Residue replacements in a minibinder against GCN5

The target is the N-acetyltransferase GCN5.

Target sequence: MNLQLRTITKENYEAISLLEVFEEQEDFVASNTWSLLEAAYNKEYVTRGIYLDDTPVGFFMWVPKSDNTVAIWRFMIDKSHQNHGIGRQAMALALAEIKQDNSLQAIEICYNPKNSVAKSFYSSFGFQEIGLDEDDEEMLAMMYL

Starting binder sequence: LEELIRHRVRIGKFTFEKTEEENRPILYVEVDGITYRVVAELLPPRASPNKVPLEILEITRLN

Predicted structure:
């Protein structure tokens, strides 16, 4: 059983867009369909399907924030595959791919501050909270490289 | 209606097509069995993972 990141193409984008979080998580992350729309208009956004063997199980999107900082804007694992350690392995793969750019000094992520699962999860990778965003809605966290 | 359309977009219950105009996709959204054609404009992106920054310019009922 093998976990990997794959590019999103005309052959797989529908399968990726059909992936869903649990209903109680819908307020924490915008849909994959919305993210794919954003990426269609922004060439610098990086989108990846998360695959368990040949089965799509999740989605990432990260974007340049500055010359030396990348922000992970979207991360989700399909509800039928959560709580099996897939999220941790997928994040490790994404971080490894992002870090191939040796010029980067930091990776940013944001999450709802009431999402204690996300807080604990990102902290375990070394993300350090730096404060709320400009709207005082989302917690920003930074991993310094 | 606009609020319901925004909700459907956020949860992924829509399809879209690019147009020749920069940042102005056409969205197809179903609300209560009615399909709407929505001309939208993408607003400057924000870092928040749950936001869908768009402006609705036109709504046309299709069925």

All structures here are modeled, and every effect on binding is a prediction, not a measurement.

The first step makes the replacements R46Y and P49V in a binder loop, and predicted binding is weaker. In the starting design, Arg46 forms a salt bridge with target Asp135, while Pro49 rests against target Cys110 and Glu138 and hydrogen-bonds through its backbone to Ala30 and Arg74. The variant cannot be placed reliably, so lost charge and loop stiffness are only possible causes.

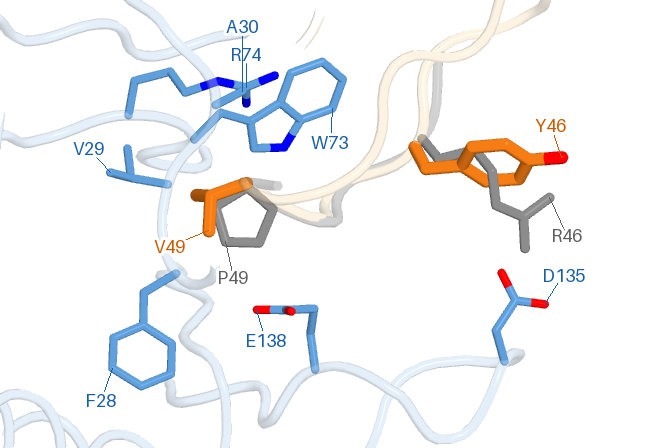
R46Y and P49V near target Ala30, Arg74 and Asp135, with old side chains gray, new ones orange and target residues blue. The close-ups each come from a single predicted structure, whose polar contacts are dashed; the text counts only contacts that most of the models share.

F16Q with K18N also ranks worse than the start. Binder Phe16 originally covers target Thr33 and Leu37, and binder Lys18 reaches the target's Ala40 backbone and Tyr41. The new contacts are uncertain, but small amides plausibly cover this largely nonpolar helix face less well.

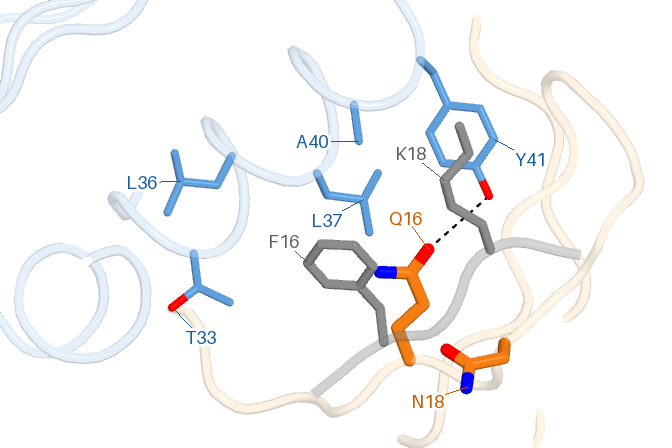
F16Q and K18N beside target Thr33, Leu37, Ala40 and Tyr41.

R10H and V52P together are predicted to weaken binding greatly. The binder gives up Arg10, which pairs with target Asp27 and hydrogen-bonds to Glu26 and Ser31, and Val52, which touches target Trp34. No dependable complex emerges to show which change matters.

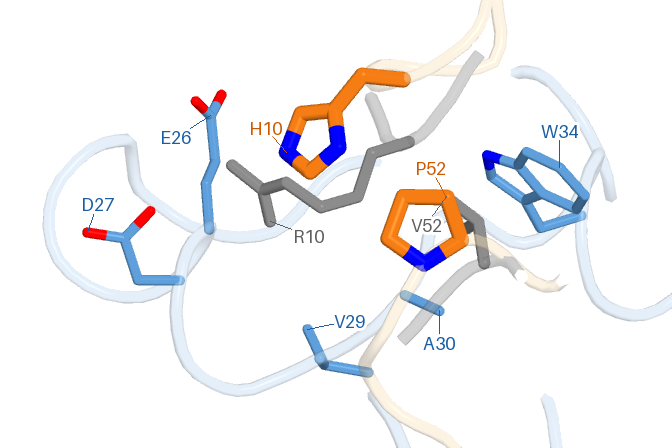
R10H and V52P with target Glu26, Asp27 and Trp34.

With F14M and F16L, the design is less likely to bind, by the model. Both original binder rings lie against target Thr33 and Leu37, and Phe14 also meets target Trp34. Flexible aliphatic chains may fill this space less well, although their placement is unresolved.

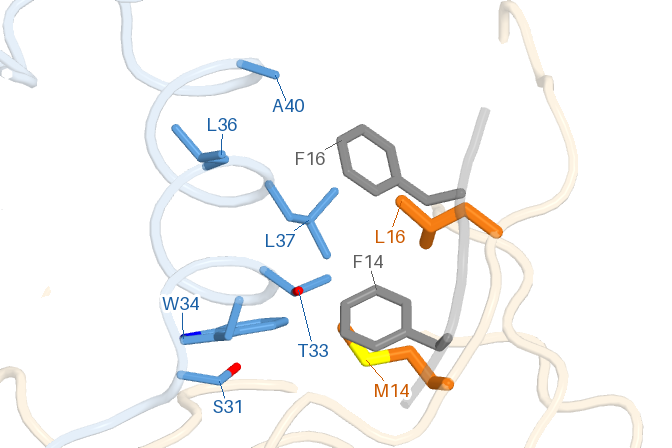
F14M and F16L alongside target Thr33, Trp34 and Leu37.

The next step, F14L with A47S, ranks worse, so the starting design stays. Binder Leu14 keeps target Thr33 but loses Trp34 and Leu37. Binder residue 47 trades contact with target Trp73 for a hydrogen bond to the Glu134 backbone, which apparently does not offset the losses.

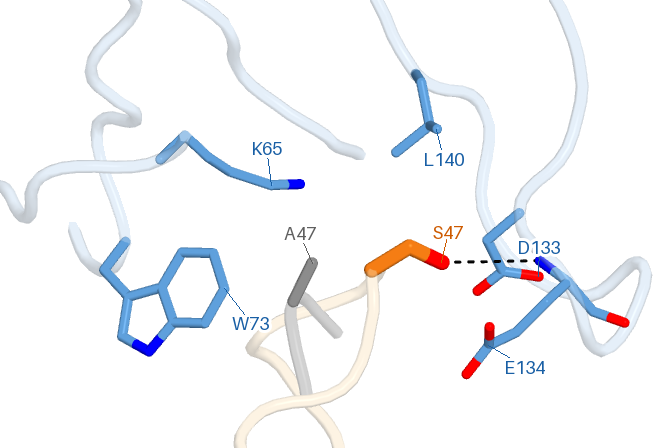
A47S near target Trp73, Asp133 and Glu134.

Pairing F16W with A47S is predicted to strengthen binding greatly. On the binder's first strand, Trp16 covers target Leu37 and Ala40, where phenylalanine covered Thr33 and Leu37. Binder Ser47 leaves target Trp73 and only grazes Asp133. Since A47S also appears in the preceding, weaker design, the broad indole is the likelier cause, though neither replacement is tested alone. Both carry forward in the best design so far.

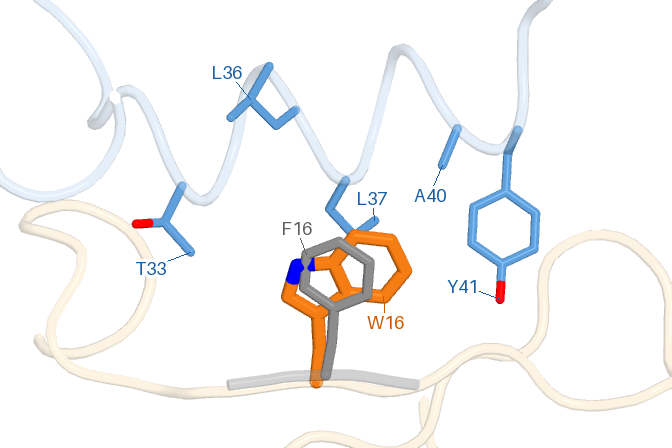
F16W beside target Thr33, Leu37 and Ala40.

Adding R10K and P53A makes predicted binding stronger, and both are kept. In the binder helix, Lys10 retains arginine's hydrogen bonds to target Asp27 and Ser31, drops the one to Glu26 and gains contact with Ala30. Binder Ala53 scarcely reaches target Trp34, which proline lay against. Lysine may fit this site more closely, or the loop may benefit from losing a proline.

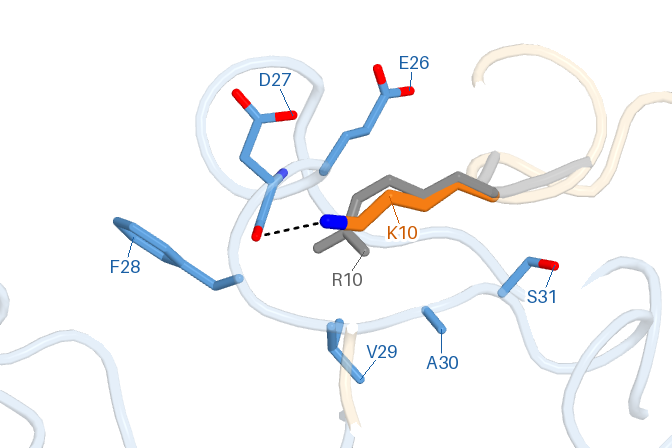
R10K among target Glu26, Asp27, Ala30 and Ser31.

V9W with N50W ranks far worse than the best design so far. Binder Trp9 loses valine's contact with target Trp34. Binder Trp50 spreads across more of the target and bonds to its Asp27 backbone, but forfeits asparagine's hydrogen bonds to Phe28, Ala30 and Arg74. Added bulk seems a poor substitute for these specific interactions.

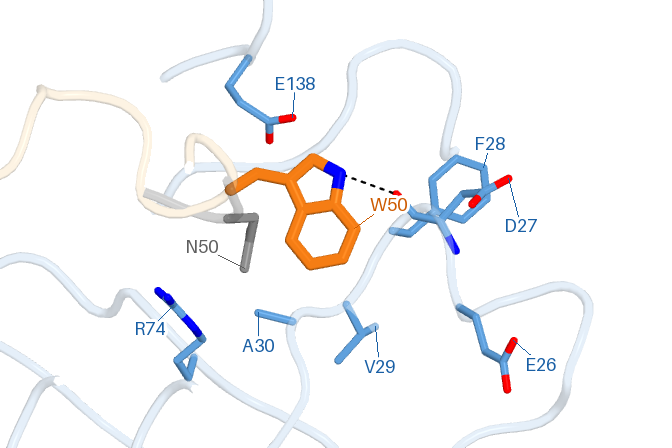
N50W with target Asp27, Phe28, Ala30 and Arg74.

E17M and A53L are predicted to be harmless but bring no gain, and are not kept. Before and after, binder positions 17 and 53 only brush target Tyr41 and Trp34, respectively, which probably explains their tolerance.

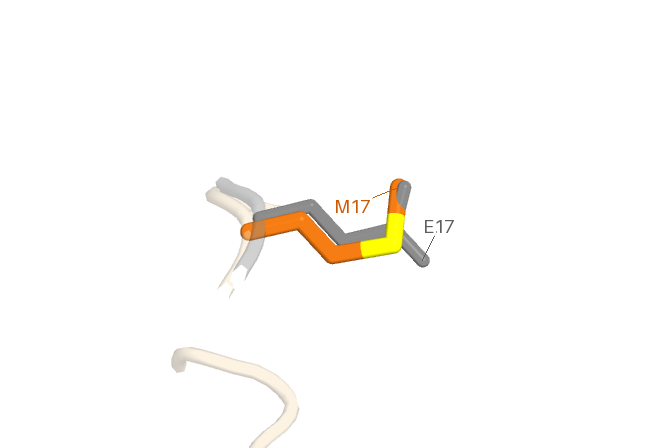
E17M, with no target residue close enough to be drawn.

Predicted binding is weaker with P25D and L42V. Binder Asp25 gains a hydrogen bond to target Tyr41 but loses proline's contact with Leu37, and the shorter binder Val42 no longer reaches target Trp34. Binder Trp16 and Lys18 also let go of target Ala40, suggesting a looser fit along the helix.

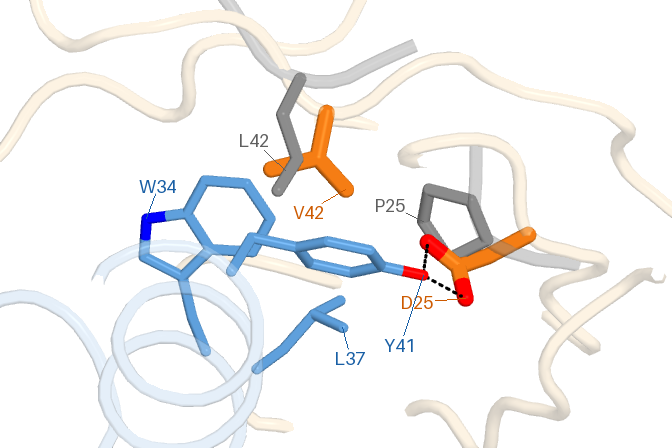
P25D and L42V facing target Trp34, Leu37 and Tyr41.

Combining K10N with P25N leaves the design far less likely to bind, by the model. Binder Asn10 keeps the backbone bonds to target Ser31 but exchanges Asp27 and Ala30 for a bond to the Glu26 backbone. Binder Asn25 bonds to target Tyr41 and loses Leu37. Removing a long, positive side chain beside the target's acidic residues may contribute.

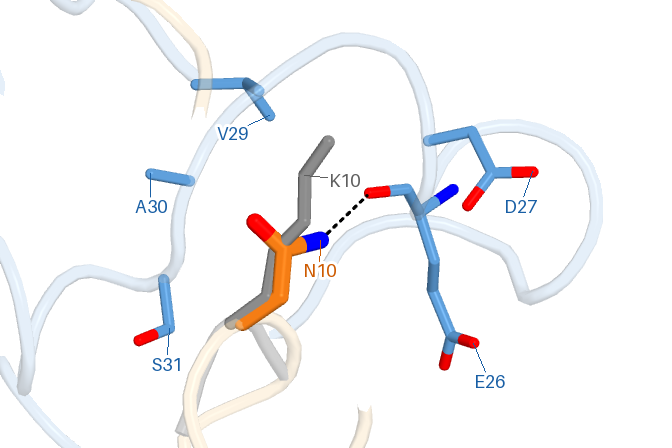
K10N near target Glu26, Asp27, Ala30 and Ser31.

V9L with K10D is predicted to be harmful. Neither binder position holds a steady contact afterward, so their bonds to target Ser31 and their contacts with Trp34, Asp27 and Ala30 disappear. Repulsion between the new aspartate and target Glu26 and Asp27 is one plausible cause.

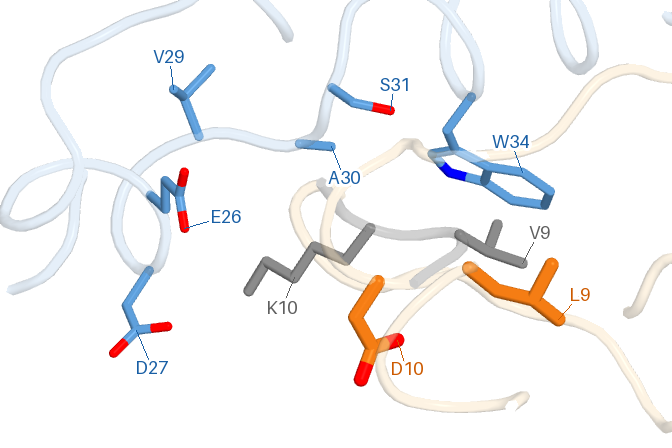
V9L and K10D with target Asp27, Ser31 and Trp34.

The replacements I11F and V52L rank far worse. Binder residues 11 and 52 still touch target Glu26 and Trp34, respectively, so their own contacts do not explain the result. The larger side chains may displace neighbors, since binder Lys10 loses target Asp27 and binder Asn50 loses its bond to target Ala30.

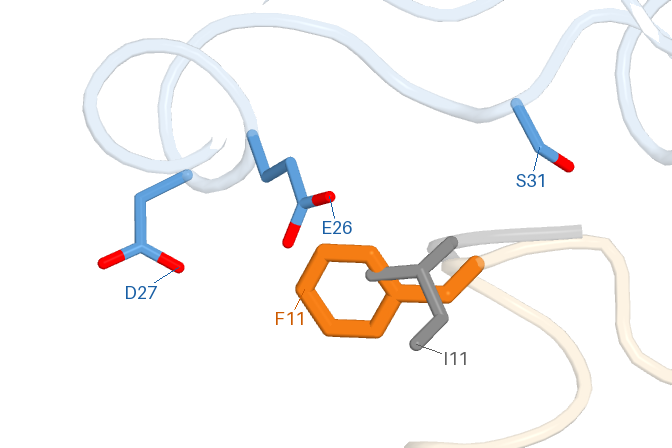
I11F beside target Glu26, Asp27 and Ser31.

With F14Q and K51D, predicted binding is much weaker. Binder Gln14 only skims target Thr33 and Trp34 and no longer meets Leu37. The salt bridges from binder Lys51 to target Asp135 and Glu137 give way to an aspartate near Glu137, where the like charges presumably repel.

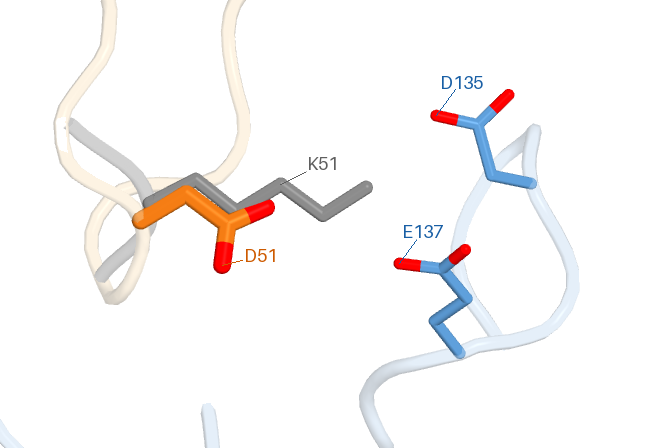
K51D opposite target Asp135 and Glu137.

At the same positions, F14V and K51R leave predicted binding about unchanged and are not adopted. Binder Arg51 preserves both salt bridges, while Val14 retains just a glancing contact with target Thr33. This suggests that the ring at 14 is dispensable in this setting, and that charge reversal or glutamine's polarity accounts for the previous loss.

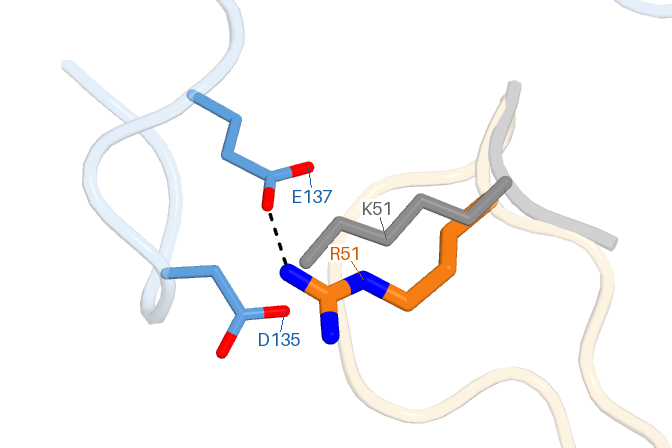
K51R opposite target Asp135 and Glu137.

K10T with P25N is predicted to weaken binding sharply. Binder Thr10 keeps only the backbone bonds to target Ser31. Binder Asn25 bonds to target Tyr41 and this time retains Leu37, so losing that contact cannot explain every result at position 25. Shortening residue 10 and removing the rigid proline both remain possible causes.

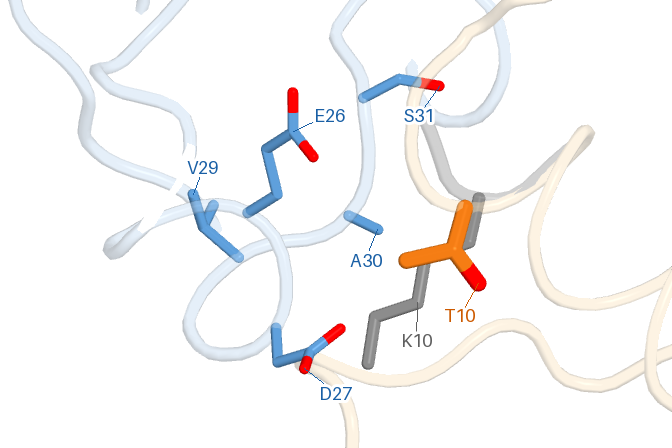
K10T near target Asp27, Ala30 and Ser31.

The best design overall carries R10K, F16W, A47S and P53A. It ranks far better than the start, and its interface is modeled with confidence.

Final binder sequence: LEELIRHRVKIGKFTWEKTEEENRPILYVEVDGITYRVVAELLPPRSSPNKVALEILEITRLN

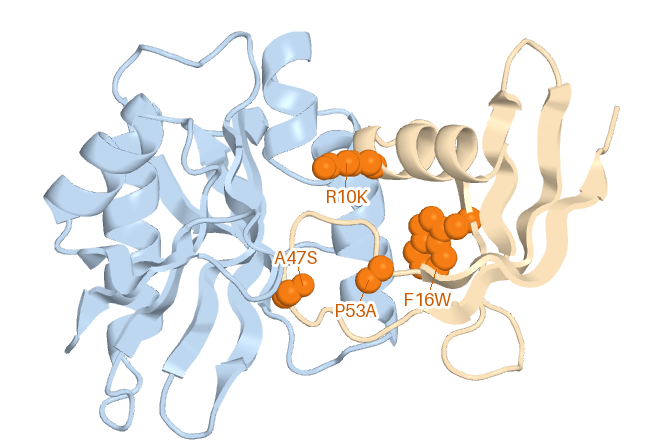
The final complex, with the target pale blue, the binder pale orange and side chains that differ from the start as orange spheres.

The predictions favor nonpolar coverage of the target helix bearing Trp34, Leu37, Ala40 and Tyr41. The binder supplies it with a large aromatic at 16, proline at 25, leucine at 42 and 54, valine at 9 and 52, and a hydrophobic residue at 14. They also favor binder lysine at 10 beside target Asp27, backbone bonds to target Ser31, a compact hydrogen-bonding asparagine at binder position 50, and a positive side chain at 51 facing target Asp135 and Glu137. Binder positions 17 and 53 appear tolerant. Because the replacements come in pairs, individual effects remain inferences, but the predictions argue against acidic residues at 10 or 51, short side chains at 10, polar replacements at 14, 16 or 25, and extra bulk at 9, 11, 50 or 52.